Mutating a Minibinder Against a Bacterial Host Attachment Protein

Target sequence: MNQNIGLWVDHGKAFIVYVSPDGEAVTKTIESDIEPLTKSTGGGRTKTPYGKGGVSQEKSKIRRQHKIKEFYDDIISQISTAKNIYLFGPGNAKKELNLEVKKSVNLSERVLAVEPADKMTDPQIIAKVKNFYKLKK

Starting minibinder: SEEERLIRIMRRIARRLAELLGDEEALEELYLFIYRRFREGGVTEDAFDEAQNALYRRARYIQERREREEAQQ

Here is the predicted structure of the unmutated complex.
């Protein structure tokens, strides 16, 4: 059950690659329910000088932060039994996720690297994970 | 202390990398690499992430060095 894992993550999805000892790969995708960080188009906006539109935008940002946290928690539940973890991806999601991971000593010690990477196709992600785990004596 | 905690986690990461390499001598080299980076950069959350990535690259360097040495025998 304990498998080596590679995990590509951004704020839209996590793509998990499970690598068996014989080099075969199985994959799983977790999609986030996170709206893009854009201007709201709804009743929370105001034009008053007191910044009531700012209050609506603040509530939207807080809601987004909760969804991001839920997304990371789901990922962590899926990888909690990993033997080793290779974490990579664009932007800040990988660092944000690793902060959540660091709350657990047992899980944090299994994250071998946290590397920047651009958006990639699924086959590219699989290849990168397989290459990562080709450390041999 | 938090500093000691982060160092312990990083040493355990180094052990896992040495196991992947199959090389116990690499472990001592990775430990020395950790101590040097900690002395130079301090131990913050950002410094930890950078050291974590550098440790993997160091493990790759050790692997490549050994392959070159074996190819020359």
């Amino acid at each position: 059950m304990n498998q080596n894992i590679g995990l590509w993550v951004d704020h839209g999805k996590a793509f998990i690659v499970y690598v068996s000892p014989d080099g075969e790969a199985v994959t799983k995708t977790i999609e986030s329910d996170i709206e893009p960080l854009t201007k709201s188009t709804g009743g929370g906006r105001t034009k008053t000088p007191y910044g009531k539109g700012g209050v609506s935008q603040e509530k939207s940002k807080i809601r987004r932060q909760h969804k991001i946290k839920e997304f990371y928690d789901d990922i962590i539940s899926q990888i909690s039994t990993a033997k080793n973890i290779y974490l990579f991806g664009p932007g800040n999601a990988k660092k944000e996720l690793n902060l959540e991971v660091k709350k657990s000593v047992n899980l944090s010690e299994r994250v071998l690297a946290v590397e920047p990477a651009d958006k990639m196709t699924d086959p590219q992600i699989i290849a990168k994970v397989k290459n990562f785990y080709k450390l041999k004596k | 202390s938090e500093e000691e905690r982060l160092i312990r986690i990083m040493r355990r990461i180094a052990r896992r990398l040495a196991e992947l390499l199959g090389d116990e001598e690499a472990l001592e080299e990775l430990y020395l690499f950790i101590y040097r980076r900690f002395r130079e950069g301090g131990v913050t959350e950002d410094a930890f992430d950078e050291a974590q990535n550098a440790l993997y690259r160091r493990a790759r360097y050790i692997q490549e060095r050994r392959e070159r040495e074996e190819a020359q025998q």

The site on the target includes helical residues from Asn98 to Arg110, a loop and strand from Val111 to Glu115, the stretch from Asn131 to Lys136, and nearby Lys83 and Asn84. The binder meets it with helices 1 and 3. All structures and binding outcomes here are computational estimates, and none has been measured. Each design is compared with the parent, the best sequence so far. Mutations are always in the binder.

1. Problem: Binder Arg16 forms a salt bridge with target Glu109 and hydrogen bonds to Asn84 and nearby backbone, while Leu20 touches target Leu135. Is changing arginine 16 to isoleucine and leucine 20 to phenylalanine a predicted improvement? Solution: No, it is a large step backward, and no reliable pose emerges. Isoleucine cannot replace arginine's polar bonds, a plausible cause, though the bulkier phenylalanine may contribute.

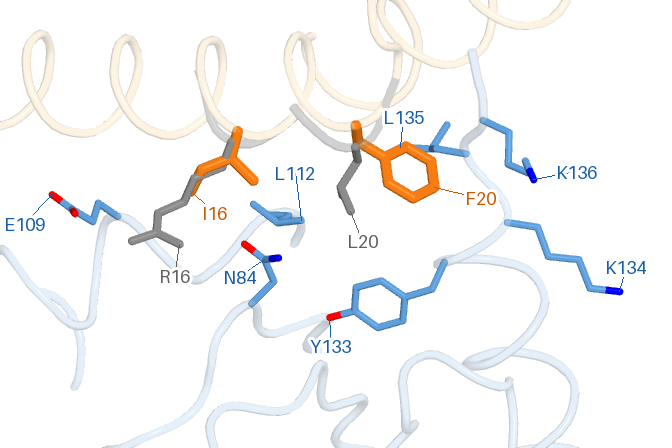
Arginine 16 to isoleucine and leucine 20 to phenylalanine, overlaid on the parent's pose, with old side chains gray, new ones orange and target residues, including Glu109 and Leu135, blue. Throughout, dashed lines are the polar contacts of just the one model drawn; only those that persist from model to model count as bonds in the text.

2. Problem: Binder Ile13 rests against target Glu109 and Leu112, and Gln52 hydrogen bonds to target Asn98 and the Val111 backbone. Should isoleucine 13 to leucine and glutamine 52 to aspartate go into affinity maturation? Solution: No, they seem to undermine predicted binding severely. The complex cannot be modelled with confidence. Aspartate is shorter and cannot donate a hydrogen bond to a backbone carbonyl, and leucine's different branching may fit poorly.

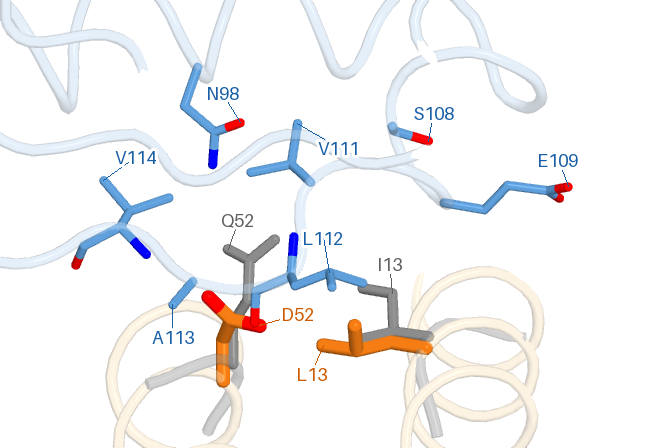
Isoleucine 13 to leucine and glutamine 52 to aspartate, overlaid on the parent's pose near target Asn98, Val111 and Leu112.

3. Problem: Binder Gln52 bonds to target Asn98 and Val111, and Arg60 to the target's Asn131 backbone. If we change glutamine 52 to methionine and arginine 60 to valine, should we expect improvement? Solution: No, expect a steep decline. The placement is again uncertain, perhaps because helix 3 gives up hydrogen bond donors at both positions.

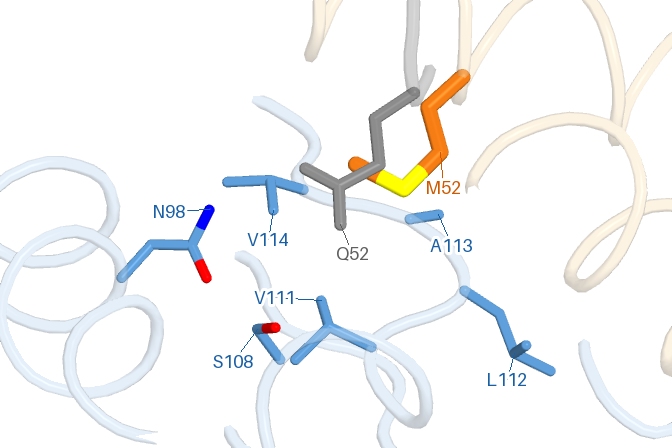
Glutamine 52 to methionine near target Asn98 and Val111.

4. Problem: Next to Gln52 and its hydrogen bonds, binder Asn53 touches target Val114 and bonds to its backbone. Does changing glutamine 52 to arginine and asparagine 53 to aspartate improve on the parent? Solution: Yes, the prediction improves, and this becomes the parent. Arg52 lies along target Val111, Leu112 and Val114, while Asp53 keeps the backbone bond. Arginine's long hydrocarbon stem may cover this nonpolar patch well enough to offset lost hydrogen bonds and the nearby positive charge of target Lys102, but neither mutation is tested alone.

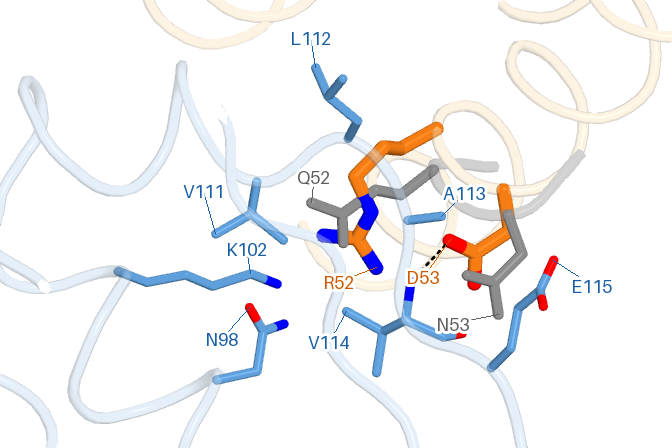
Glutamine 52 to arginine and asparagine 53 to aspartate beside target Lys102, Val111, Leu112 and Val114.

5. Problem: Binder Arg12 forms a salt bridge with target Glu109, and Phe48 grazes target Lys102. Do arginine 12 to aspartate and phenylalanine 48 to methionine belong in the next round? Solution: No, modelled binding suffers badly. Asp12 puts a negative charge beside Glu109, Met48 has no lasting contact, and the salt bridges of binder Arg16 and Glu45 disappear. Turning attraction into repulsion is the likeliest cause.

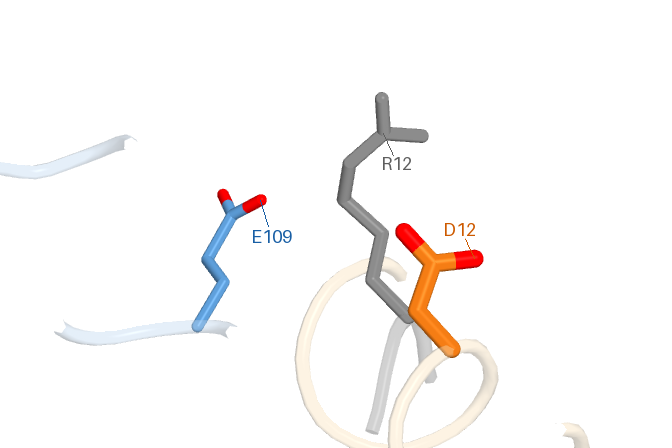
Arginine 12 to aspartate beside target Glu109.

6. Problem: Binder Ile13 contacts target Glu109 and Leu112, and Tyr56 sits against target Ala113 and Phe132. With isoleucine 13 to glutamine and tyrosine 56 to methionine, should we expect tighter binding? Solution: No, expect a sharp decline. Gln13 bonds to target backbone and Met56 adds contact with target Leu135, but binder Arg16 loses its bond to Asn84 and its salt bridge. The new contacts probably cannot repay the loss of nonpolar packing at 13 or the ring at 56.

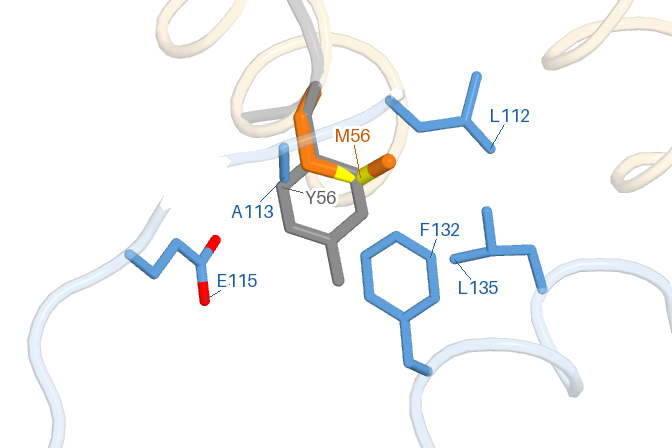
Tyrosine 56 to methionine among target Ala113, Phe132 and Leu135.

7. Problem: Binder Ile9 lies against target Val105 and Glu109, and Arg60 bonds to the target's Asn131 backbone. Is isoleucine 9 to arginine with arginine 60 to methionine an advance? Solution: No, it is a predicted step backward. Arg9 only brushes target Ser108 and Glu109, Met60 trades the hydrogen bond for contact with target Lys134, and binder Arg16 loses its salt bridge. A long, charged side chain may be a poor substitute for isoleucine's compact fit.

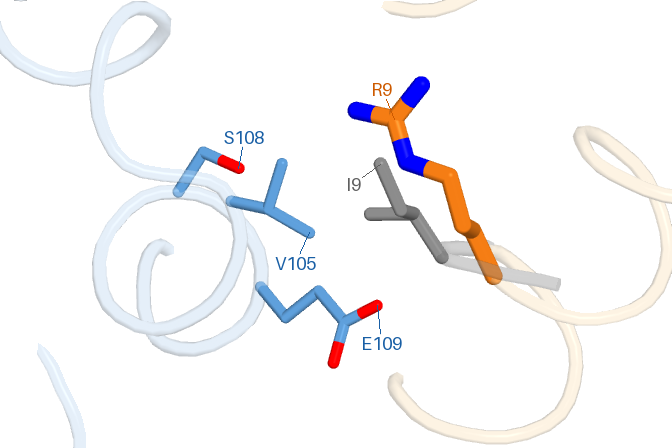
Isoleucine 9 to arginine near target Val105, Ser108 and Glu109.

8. Problem: Binder Leu17 touches target Leu112, and Asp49 forms a salt bridge with target Lys102. Should we take leucine 17 to valine and aspartate 49 to glutamate forward? Solution: No, they seem to weaken modelled binding. Glu49 keeps the salt bridge, but Val17 scarcely reaches Leu112 and binder Arg16 loses its pairing with Glu109. The shorter valine may leave a gap, although glutamate's extra length could also matter.

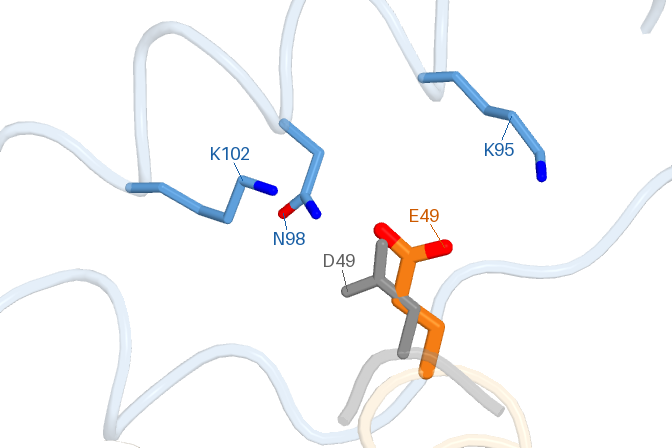
Aspartate 49 to glutamate near target Asn98 and Lys102.

9. Problem: Binder Arg5 lightly contacts target Lys102 and Val105, while Asp49 pairs with that same lysine. If we change arginine 5 to lysine and aspartate 49 to proline, should binding improve? Solution: No, expect a large decline. Neither new residue holds a contact, and binder Ile13 and Leu17 come away from target Leu112. Proline removes the charge and probably distorts helix 3.

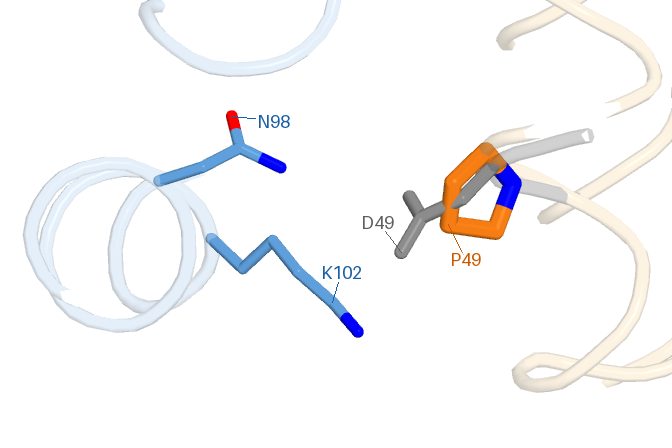
Aspartate 49 to proline near target Asn98 and Lys102.

10. Problem: Binder Leu21 has no persistent target contact in this parent, whereas Asp49 pairs with target Lys102. Is leucine 21 to glutamine with aspartate 49 to leucine an improvement? Solution: No, the prediction is much worse and offers no dependable pose. Leucine cannot balance the lysine's charge, and the polar Gln21 might disturb the binder's own packing.

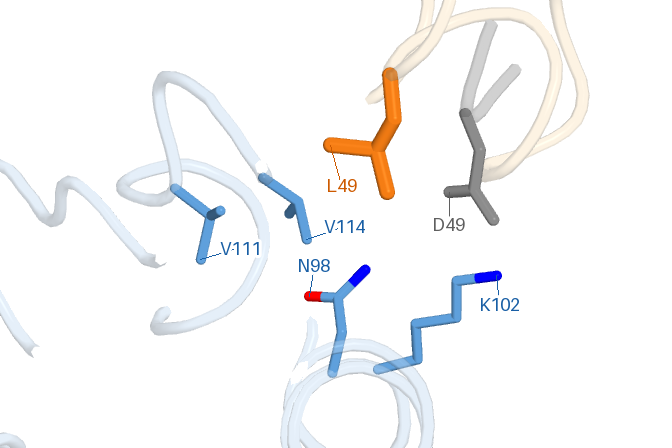
Aspartate 49 to leucine near target Asn98, Lys102 and Val111.

11. Problem: Binder Ile13 meets target Glu109 and Leu112, and Gln63 just reaches target Lys134. Should isoleucine 13 to valine and glutamine 63 to arginine enter affinity maturation? Solution: Yes, they seem to boost predicted binding, giving a new parent. Val13 stays against Glu109, while Arg63 bonds to the Lys134 backbone and lies along Lys134 and Leu135. Binder Tyr56 gains a bond to the target's Phe132 backbone. A better seated helix 3 could explain the gain, as could the smaller residue at 13.

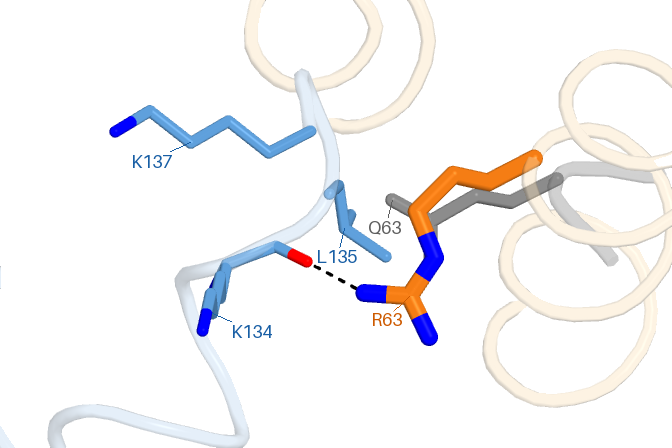
Glutamine 63 to arginine beside target Lys134 and Leu135.

12. Problem: Binder Val13 touches target Glu109, and Asp49 still pairs with target Lys102. What should we expect from valine 13 to lysine and aspartate 49 to glutamine? Solution: Expect a severe decline, with no trustworthy pose. Despite the nearby glutamate, lysine may be too long and polar for this spot, and neutral glutamine cannot form the salt bridge.

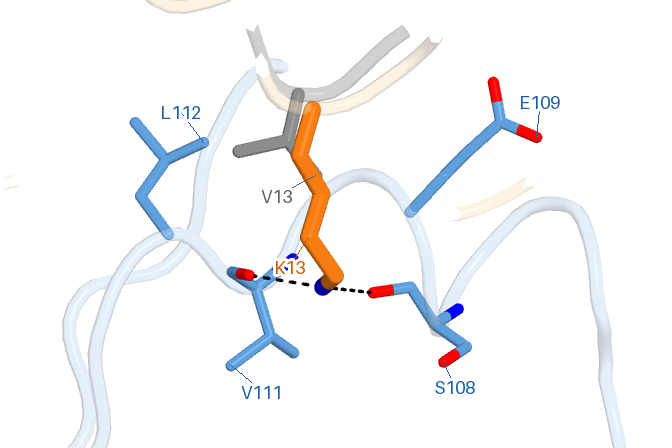
Valine 13 to lysine near target Glu109 and Leu112.

13. Problem: Binder Ile9 contacts target Ser108 and Glu109, and Glu19 forms a salt bridge with target Lys83. Does isoleucine 9 to valine with glutamate 19 to methionine beat the parent? Solution: No, it is computed to be a step backward. Val9 retains only Glu109, Met19 makes no stable contact, and binder Tyr56 loses its backbone bond. Reduced packing and the missing charge pair may both count.

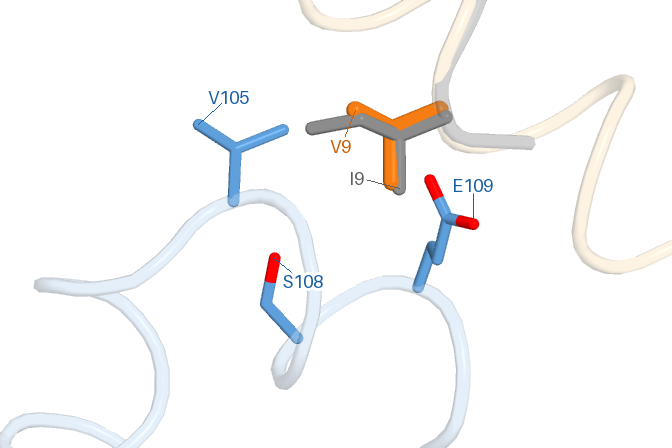
Isoleucine 9 to valine near target Ser108 and Glu109.

14. Problem: Binder Ile9 sits against target Ser108 and Glu109, and Asp53 bonds to the target's Val114 backbone. Are isoleucine 9 to arginine and aspartate 53 to asparagine worth carrying forward? Solution: No, predicted binding drops sharply. Asn53 preserves its bond and Arg9 bonds to Ser108, but binder Val13 and Arg16 lose their packing and salt bridge, respectively, with Glu109. Suspicion falls on Arg9, which may unsettle helix 1.

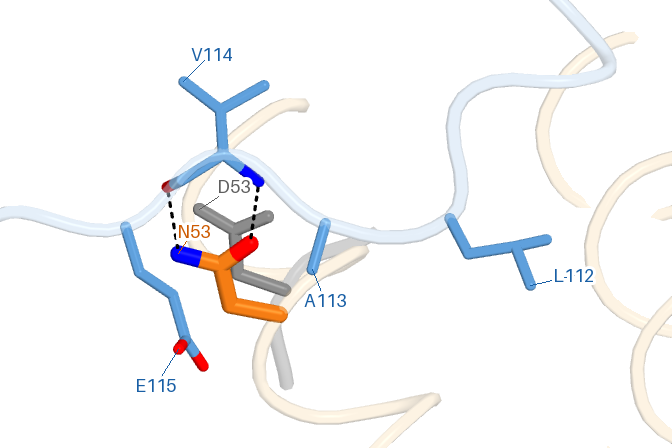
Aspartate 53 to asparagine beside target Val114.

15. Problem: Binder Thr44, in a loop, makes no regular target contact, while Asp53 holds the target's Val114 backbone. If we introduce threonine 44 to aspartate and aspartate 53 to arginine, should we expect a gain? Solution: No, expect a large decline. Asp44 remains unengaged, Arg53 merely skims target Glu115 and Pro116, and binder Glu19 loses its salt bridge. Arginine seems too long to make the close backbone bond.

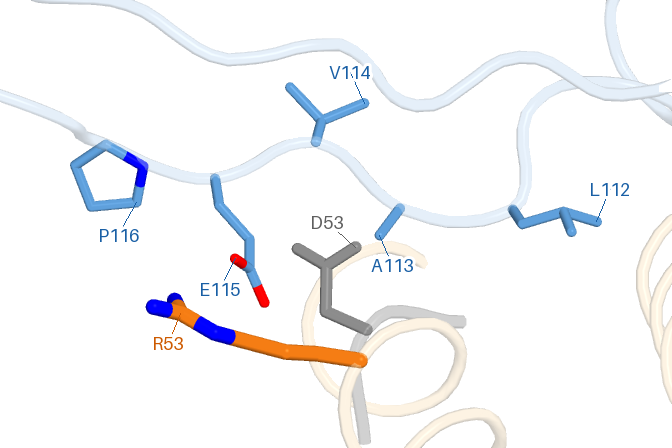
Aspartate 53 to arginine near target Val114, Glu115 and Pro116.

16. Problem: Binder Asp53 bonds to the target's Val114 backbone, and Arg63 engages target Lys134 and Leu135. Is aspartate 53 to asparagine with arginine 63 to alanine an improvement? Solution: Yes, a predicted improvement, and it becomes the parent. Asn53 keeps the bond, while Ala63 touches only Leu135. The contacts do not explain the gain, but Arg63's hydrogen bond appears dispensable. Asn53 also appears in design 14, strengthening the case against Arg9 there.

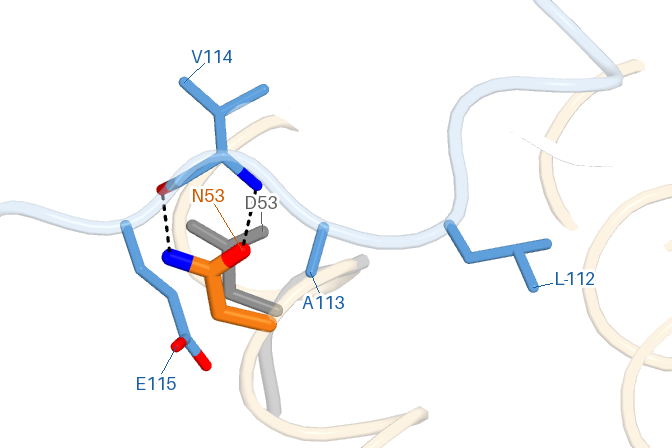
Aspartate 53 to asparagine beside target Ala113, Val114 and Glu115.

17. Problem: Binder Ile9 meets target Ser108 and Glu109, and Arg52 covers target Val111 and Leu112. Should isoleucine 9 to arginine and arginine 52 to asparagine go into affinity maturation? Solution: No, they seem very damaging to modelled binding. Arg9 approaches the like charge of target Lys102, and Asn52 hardly reaches the nonpolar patch. Repulsion and lost coverage are both plausible causes.

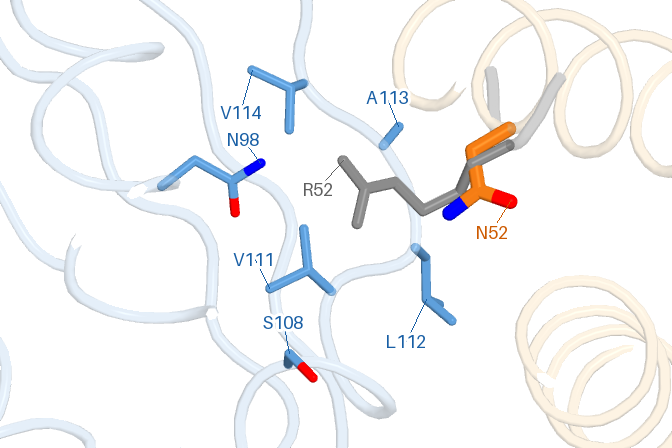
Arginine 52 to asparagine near target Val111 and Leu112.

18. Problem: Binder Leu20 rests on target Tyr133 and Leu135, and Asn53 bonds to the target's Val114 backbone. Would we expect leucine 20 to isoleucine and asparagine 53 to tyrosine to help? Solution: No, expect a steep decline. Ile20 keeps only Tyr133, and Tyr53 leans on target Glu115 without the backbone bond. Binder Arg16 and Tyr56 also lose backbone bonds, suggesting that the bulky ring or the altered branching shifts the fit.

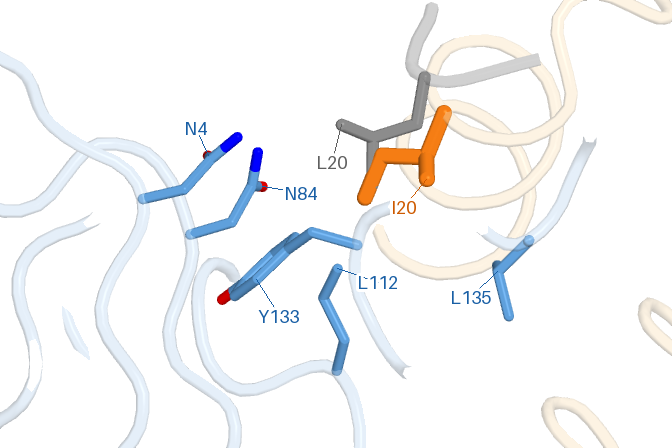
Leucine 20 to isoleucine near target Tyr133 and Leu135.

The best sequence overall is design 16: SEEERLIRIMRRVARRLAELLGDEEALEELYLFIYRRFREGGVTEDAFDEARNALYRRARYIAERREREEAQQ

It differs from the start by isoleucine 13 to valine, glutamine 52 to arginine and glutamine 63 to alanine, with position 53 back at asparagine. Its predicted binding is far better than the start's, and its interface is modelled confidently.

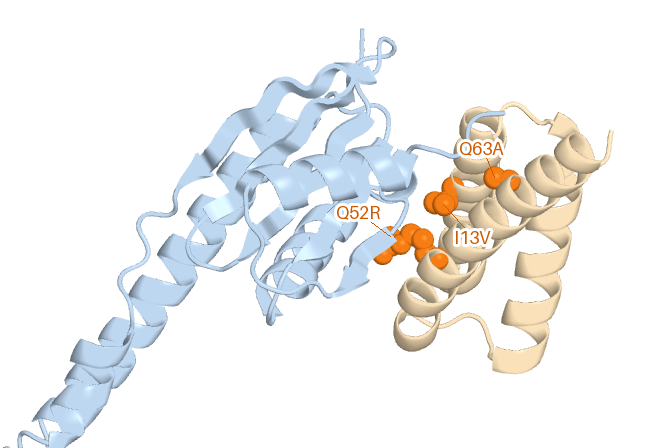
The final complex, with the target pale blue, the binder pale orange and side chains that differ from the start as orange spheres.

What does this target want? Because mutations come in pairs, the lessons for single positions are inferences. On binder helix 1, the predictions favor compact nonpolar residues, Ile9 and Val13, against the target surface around Glu109, with Leu17 on Leu112 and Leu20 on Tyr133 and Leu135. Around them, binder Arg12 balances target Glu109, Arg16 bonds to target backbone, and Glu19 pairs with target Lys83.

On binder helix 3, they favor Glu45 and Asp49 opposite target Lys102, arginine's long side chain at 52 across target Val111 and Leu112, and a short asparagine or aspartate at 53 for the target's Val114 backbone. Binder Tyr56 and Arg60 hold the target's Asn131 to Leu135 stretch, and alanine suffices at 63. The predictions argue against long polar residues at 9 or 13, a negative charge at 12, an uncharged residue or proline at 49, a short side chain at 52, and a bulky one at 53.